# Designing a minibinder against a DUF3168 domain-containing protein

The binder covered a loop-rich surface of a DUF3168 domain-containing protein, where exposed hydrophobic side chains lay between strands and a rim of lysines. All structures were models, and gains or losses in binding were computed, not measured.

Target sequence: MIDVESQIYTPIAVALRETFPGIDVSGEYVKAPSAFPHVSIVEQDNYPTLEHLSTSDKEQFATLMYEVNVYSNKSTSKKSQCRNIMKVIDDLMYQRNFTRISLSPIPNLENASIYRLVARYRAETDGTNLYRR

Starting binder: GDEDDEDSDEEDRAFERMARRMEKIYKKMKKNGIVPEEVSGDTMTLEQFYAYAKKYKEFLKRKQQQQ

In silico complex, binder last:
Amino acid sequence: MIDVESQIYTPIAVALRETFPGIDVSGEYVKAPSAFPHVSIVEQDNYPTLEHLSTSDKEQFATLMYEVNVYSNKSTSKKSQCRNIMKVIDDLMYQRNFTRISLSPIPNLENASIYRLVARYRAETDGTNLYRR
Amino acid sequence: GDEDDEDSDEEDRAFERMARRMEKIYKKMKKNGIVPEEVSGDTMTLEQFYAYAKKYKEFLKRKQQQQ
């Protein structure tokens, strides 16, 4: 099994802290961040796709899914701040053979001044390596 | 990029207006008991929001009829 903390989370968190001094980065989802900008980089539960269960030629492959959240409460340019942070994450995920399958802003109904940008990433693994599929 | 910012700024401003409108509606729904206390606006889905908004619209119709 790939050590996702050392291969995925830690390198990205280090790069973010070097690129954006003071950025708050977590490997766990934080419902209401208290420090901004905030990034969460969280592995999602793995589950097989039902349409491929009977025809799986890739039984030694598993899907890794990540949800990345970027939050800003900047008074101006909050959307650009989130996009710039996400661009760095996107490059790093691409280097690790992840494909971004979605990217969308989500309003915070408790506080509209918080801009949240959410991306989801997918890669396949054989337990040792990551593969773009 | 300035080119990306021009088109993106207009979309971002529209999103911000939508977010402020949804926040205002959500808070009114919460105040009027339409949204249960255990449901958080931090994590509410669009489907949940629209379902509650439908109930709120009916609530407002009843309130208007009582005037």

The 67-residue binder had two helices joined by a loop. Its first helix lay along the target's Pro105–Ala112 stretch, and its connecting loop met the target's Lys31 and Asn108–Glu110. Each mutant was made from, and compared with, the best design so far, called the parent.

## The helices and the target's hydrophobic stretch

The first mutant carried L46P, in the binder's second helix, where Leu46 had no lasting target contact. The binder was predicted to end up binding about as well as before. Pro46 rested on the target's Ile106, while hydrogen bonds from the binder's Gly41 and Asp42 disappeared. The gain and losses may have cancelled, and the parent was kept.

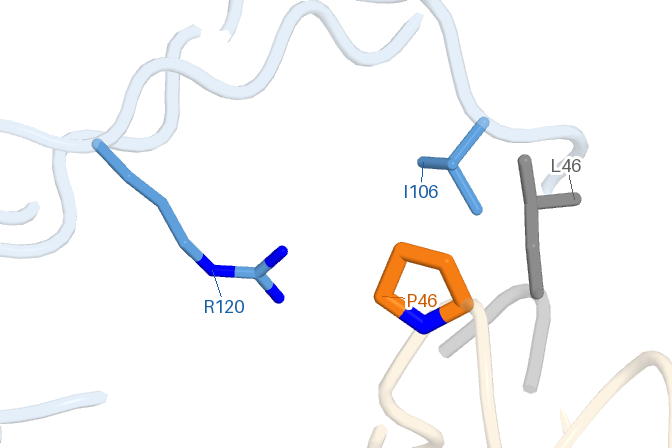
L46P near the target's Ile106 and Arg120, with the old binder laid onto the new pose, the old side chain gray, the new one orange and target residues blue. Dashes in these pictures mark polar contacts in a single prediction; some don't hold up in repeat predictions, and the text doesn't count them.

F15M and Y26S came together in the first helix. Phe15 had lain against the target's Pro105, Ile106, Pro107 and Tyr115, while Tyr26 touched its Leu109 and Glu110 and hydrogen-bonded to the latter. With both changes, the modelled complex seemed more loosely bound. No reliable pose emerged. Losing either aromatic ring could have cost buried surface, but their effects could not be separated.

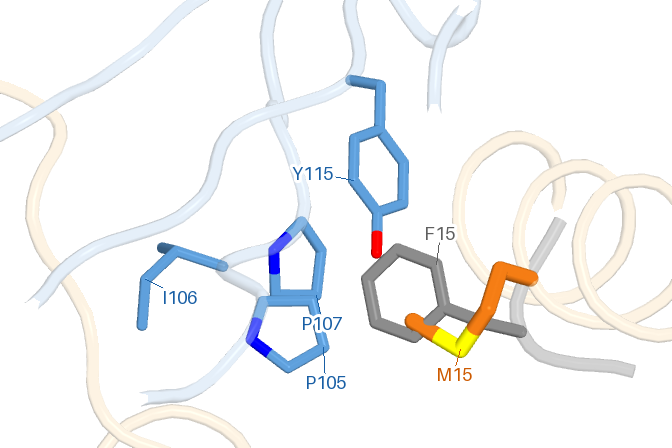
F15M beside the target's Pro105, Ile106, Pro107 and Tyr115.

F15T changed only the ring covering that proline-rich target patch. It weakened predicted binding, and the binder could not be placed with confidence. Threonine is short and partly polar, so it probably left much of the patch uncovered.

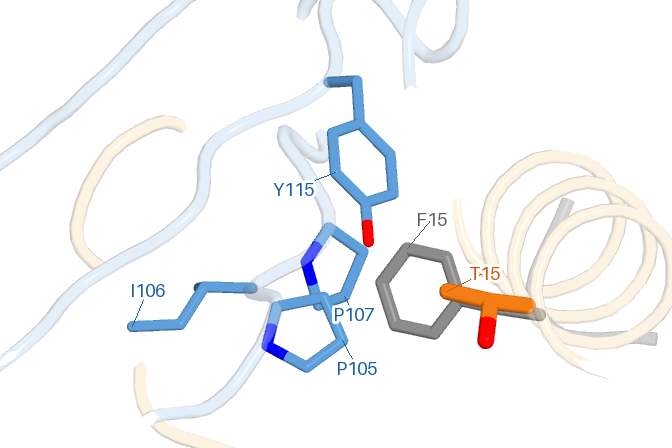
F15T laid onto the parent's pose, with the target's Pro105, Ile106, Pro107 and Tyr115.

R13Q and E23D also lay in the first helix. Arg13 had no persistent target contact, and Glu23 only grazed the target's Leu109–Ala112. With the pair in place, computed binding was weaker than for the parent. The pose was uncertain, and the parent's sparse contacts here explained little. Aspartate's shorter reach or lower helix propensity might have contributed.

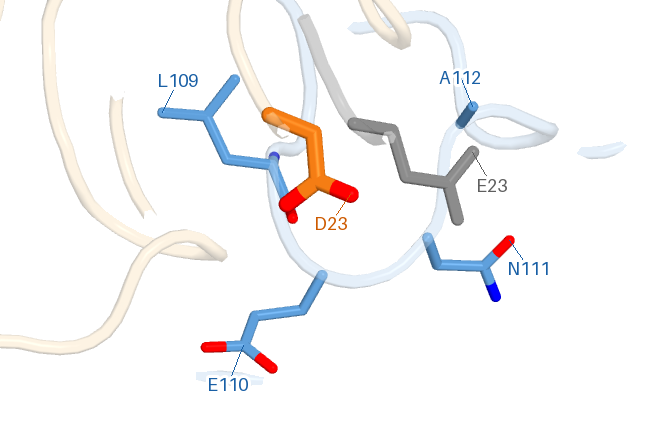
E23D beside the target's Leu109, Glu110, Asn111 and Ala112.

F15Q again replaced the ring over the target's Pro105–Pro107 and Tyr115. The binder was predicted to bind worse, and it found no dependable pose. Glutamine reaches farther than threonine but ends in a polar amide. Together, the substitutions at position 15 suggested that the patch needed a broad nonpolar face.

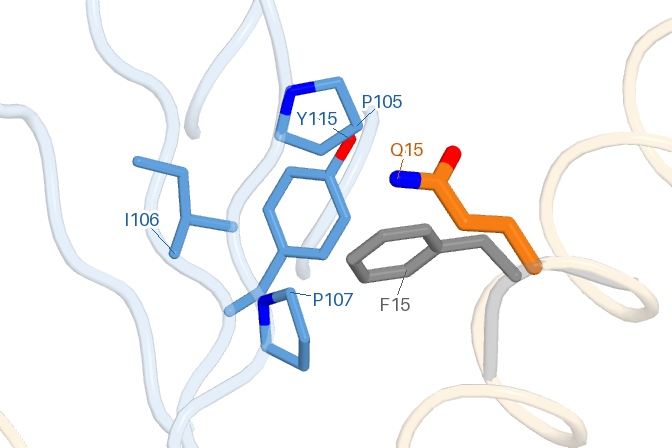
F15Q laid onto the parent's pose, with the target's Pro105, Ile106, Pro107 and Tyr115.

## Around the target's Glu110 and lysine rim

G41F altered the binder's connecting loop, where the backbone of Gly41 had hydrogen-bonded to the target's Leu109 backbone and to Glu110. With this change, the complex seemed more loosely bound in the prediction, and its geometry was unresolved. A phenyl ring may have disrupted that close approach while offering no polar group to the nearby glutamate.

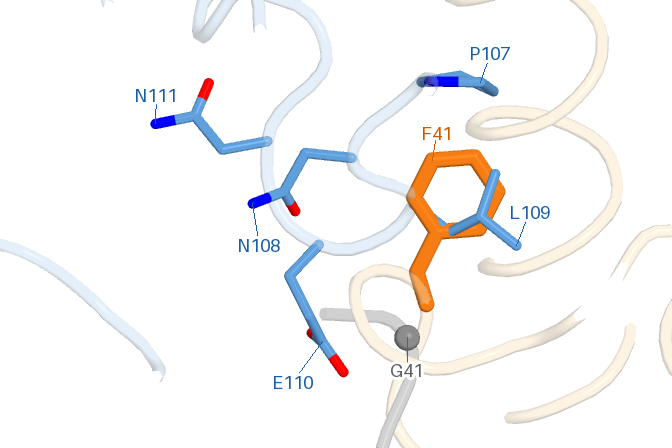
G41F laid onto the parent's pose, with the target's Pro107 through Asn111.

D9E lengthened an acidic residue just before the first helix that had made no stable target contact. It had essentially no effect on predicted binding. Glu9 made none either, as might be expected when the same charge stays at the periphery, and the change was not kept.

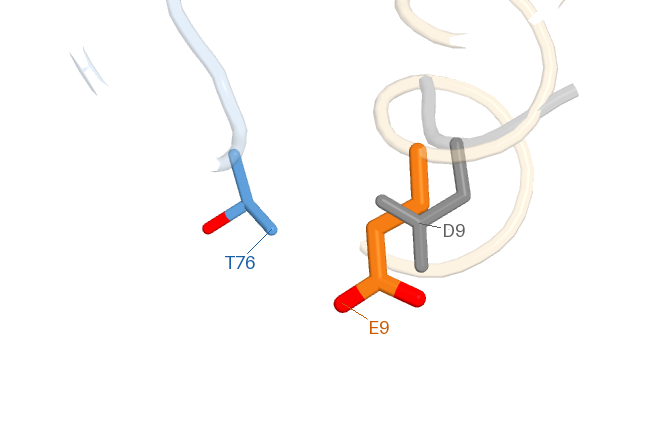
D9E near the target's Thr76, with the old binder laid onto the new pose.

Y26R replaced the first-helix ring that covered the target's Leu109 and hydrogen-bonded to its Glu110. With arginine in place, modelled binding was weaker than for the parent, and no trustworthy pose was found. Arginine could in principle pair with the glutamate, but like serine earlier, it lacked the aromatic face that probably mattered against the leucine.

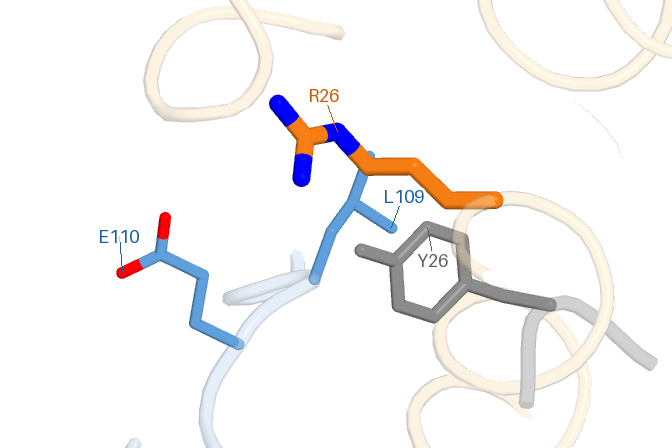
Y26R beside the target's Leu109 and Glu110.

E16D shortened a first-helix side chain that had only brushed the target's Lys78. The binder was expected to bind about as well as before. Asp16 formed a salt bridge with that lysine, but exposed ion pairs compete with water and often add little. The starting design remained the parent.

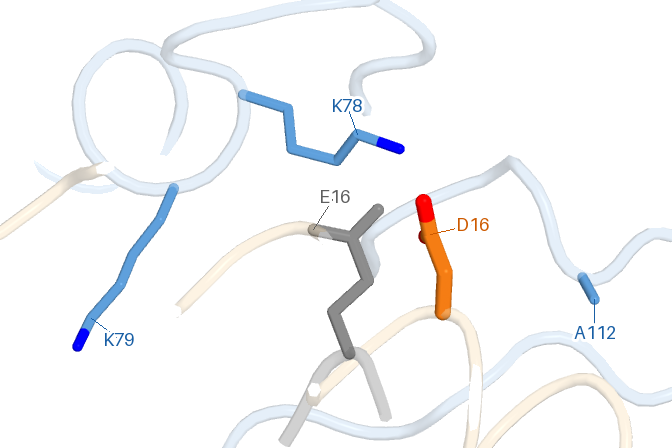
E16D with the target's Lys78, Lys79 and Ala112.

## The binder's connecting loop

G41H returned to the glycine whose backbone bonded to the target's Leu109 and Glu110. With histidine there, the modelled complex seemed far more tightly bound, and this mutant became the parent. His41 lay against both residues. The binder's Glu23 and Lys27 also settled against Glu110, and its Ser40 hydrogen-bonded to the target's Lys31, although Tyr26 and Asp42 lost their hydrogen bonds to the target's Glu110 and Asn108, respectively. A smaller, polar ring may have suited this partly charged site better than phenylalanine had.

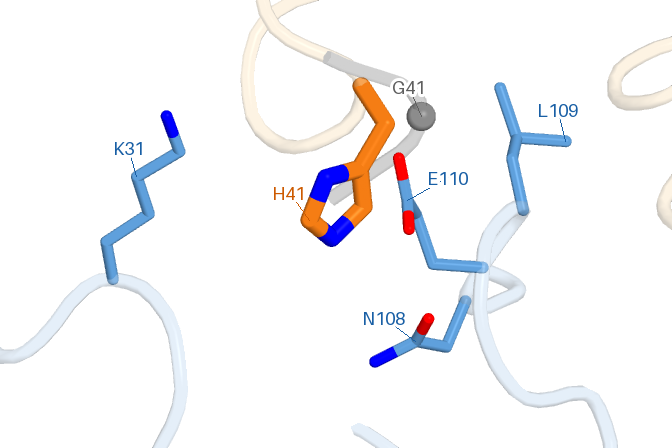
G41H with the target's Lys31, Asn108, Leu109 and Glu110.

The next mutant combined H41G, D42Y and L46P. His41 had rested on the target's Leu109 and Glu110, and Leu46 had no regular contact. Asp42 had touched the target's Lys31 and hydrogen-bonded to its Tyr29 and, through the backbone, its Arg116. The combination weakened predicted binding. The binder shifted, leaving Gly41 just within reach of the target's Tyr29, Tyr42 without a stable partner and Pro46 against the target's Pro107. Lost loop anchoring was a plausible cause, though no single change could be blamed.

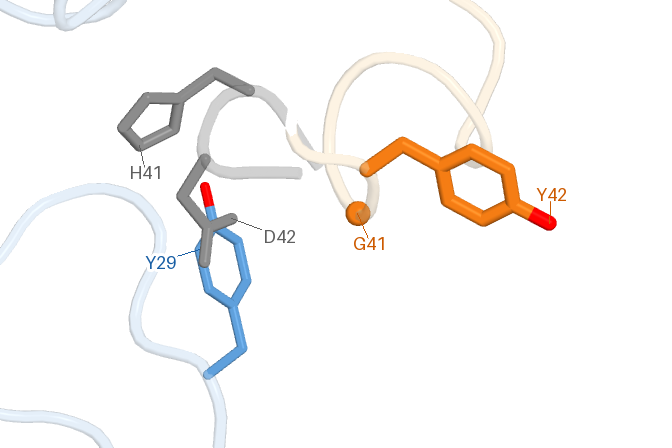
D42Y and H41G near the target's Tyr29, with the old binder laid onto the new pose.

A19G, H41S and D42M altered the same two loop residues along with Ala19, which had sat against the target's Ala112. With these in place, computed binding was far weaker than for the parent. In a shifted pose, Ser41 hydrogen-bonded to the target's Asn108–Glu110 and Arg116, and Met42 nestled among its Pro33, Tyr71, Asn108 and Ile114. Gly19 only skimmed the target's Pro105, and the first helix lost contacts with the target's Lys78 and Ala112. The new loop contacts apparently did not compensate for a displaced helix, which glycine may also have destabilized.

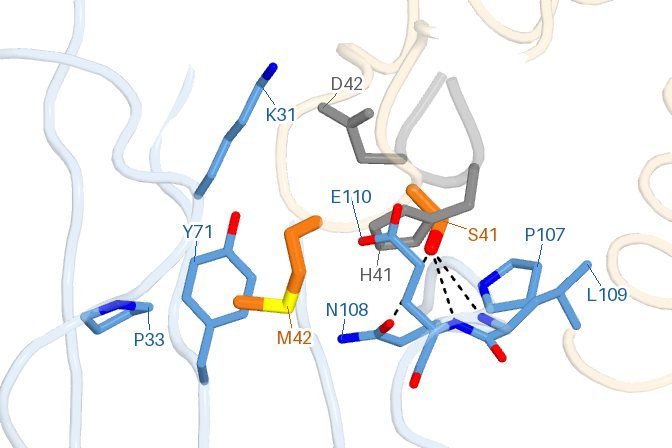
D42M and H41S with the target's Lys31, Pro33, Tyr71 and Pro107 through Glu110.

D42Y and L46P were then tried with His41 retained, again replacing the aspartate bonded to the target's Tyr29 and Arg116 and the unengaged leucine. The binder was predicted to bind far worse, with no credible pose. Since L46P alone had been neutral, suspicion fell on the bulky tyrosine, although that earlier test had used a different parent.

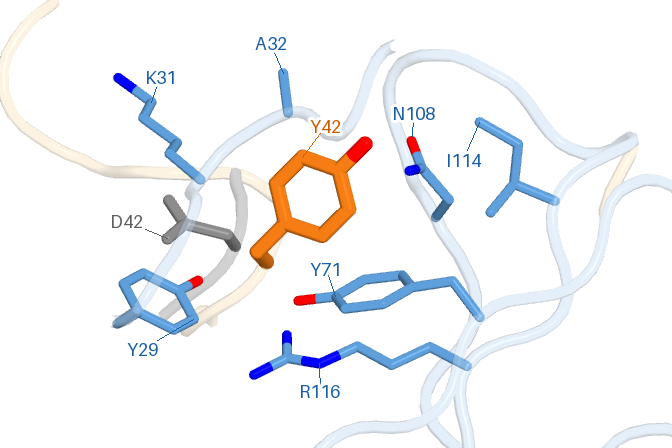
D42Y laid onto the parent's pose, with the target's Tyr29, Lys31, Ala32, Tyr71, Asn108, Ile114 and Arg116.

## The first helix and the loop beside the target's Lys31

D12Y and E16I in the first helix were combined with S40T in the loop. In the parent, Asp12 touched the target's Lys79, Glu16 formed a salt bridge with its Lys78, and Ser40 hydrogen-bonded to its Lys31. With all three changes, the complex seemed more tightly bound in the model, and the mutant became the parent. Tyr12 lay against the target's Lys79 and Tyr115, Ile16 had no consistent contact, and Thr40 hardly reached Lys31. The binder's Asp9 replaced Glu11 as the salt-bridge partner of Lys79, and His41 lost touch with the target's Leu109. Tyr12 plausibly extended the aromatic cover beside Phe15, but it was never tested alone.

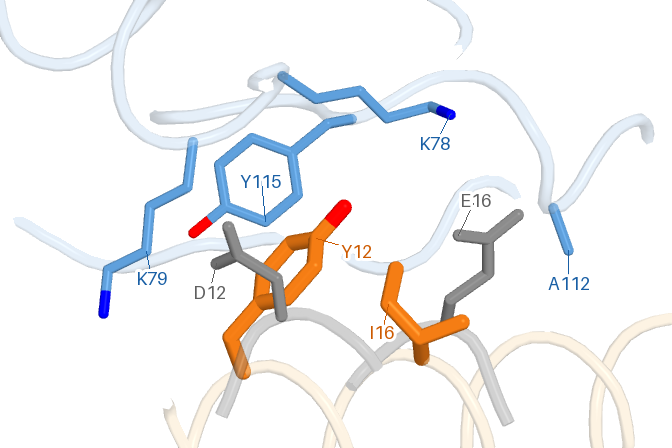
D12Y and E16I with the target's Lys78, Lys79, Ala112 and Tyr115.

T40S and H41G restored the original loop, replacing a threonine that grazed the target's Lys31 and a histidine that now touched only its Glu110. The pair improved predicted binding and was carried forward. Ser40 rested on Lys31, and Gly41 regained its backbone hydrogen bonds to the target's Leu109 and Glu110. The binder's Tyr26 bonded to Glu110 again, and its Glu11 paired with the target's Lys79. Histidine's earlier advantage may therefore have depended on the surrounding sequence, though the return of serine could also have driven this gain.

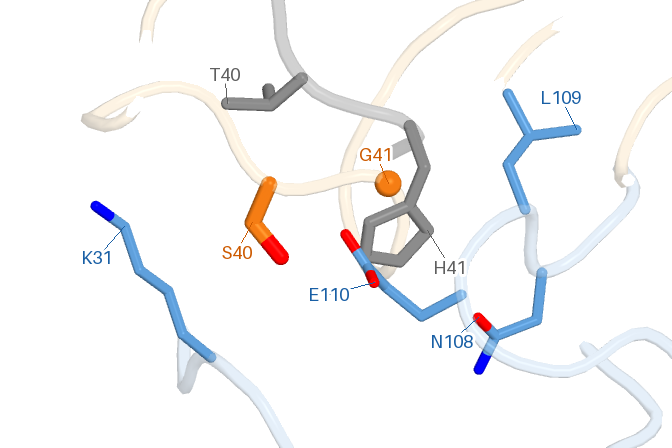
H41G and T40S with the target's Lys31, Asn108, Leu109 and Glu110.

E11A and A19I changed first-helix residues that had formed a salt bridge with the target's Lys79 and sat against its Pro107, respectively. With both in place, predicted binding was far weaker than for the parent, and the binder's placement was unreliable. Isoleucine may have crowded a close fit, the lost charge may have mattered, or both.

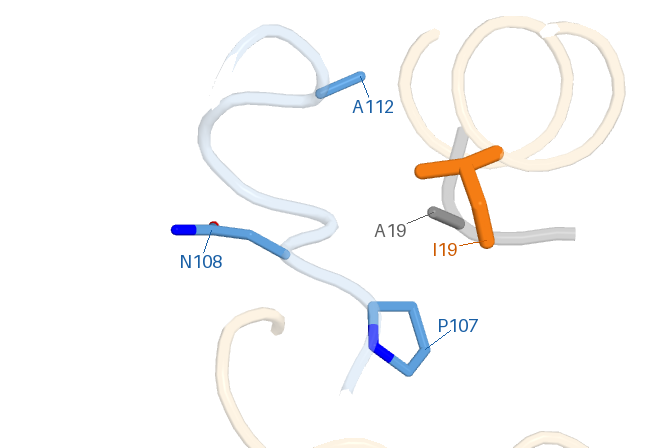
A19I beside the target's Pro107, Asn108 and Ala112.

## The interface as a whole

The best design was the mutant with Ser40 and Gly41 restored, which differed from the start only by D12Y and E16I. It was predicted to bind far better than the starting binder, with a confidently modelled interface.

Final binder: GDEDDEDSDEEYRAFIRMARRMEKIYKKMKKNGIVPEEVSGDTMTLEQFYAYAKKYKEFLKRKQQQQ

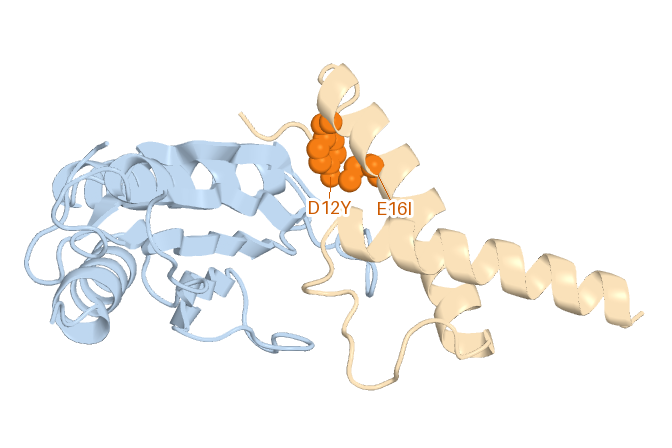
The final complex, with the target pale blue, the binder pale orange and the side chains that differ from the start as orange spheres.

The predictions favored an aromatic helix face, with Phe15 over the target's Pro105–Pro107 and Tyr115, and Tyr26 against its Leu109 and Glu110. The binder's Met22, Met44, Leu46 and Phe49 completed the nonpolar cover of this stretch. Tyr12 and Ile16 were favored as a pair, with only the tyrosine making lasting contact. The acidic Asp9 and Glu11 complemented the target's Lys79, whereas a salt bridge to its Lys78 appeared dispensable.

In the connecting loop, the models favored Ser40, Gly41 and Asp42, allowing close backbone hydrogen bonding to the target. Histidine at 41 remained an option that seemed to depend on context. The predictions argued against polar replacements for Phe15, arginine at 26 and phenylalanine at 41. Less firmly, because those changes always had company, they also disfavored bulky residues at 42, shortening Glu23, removing the charge at 11, and either shrinking or enlarging Ala19.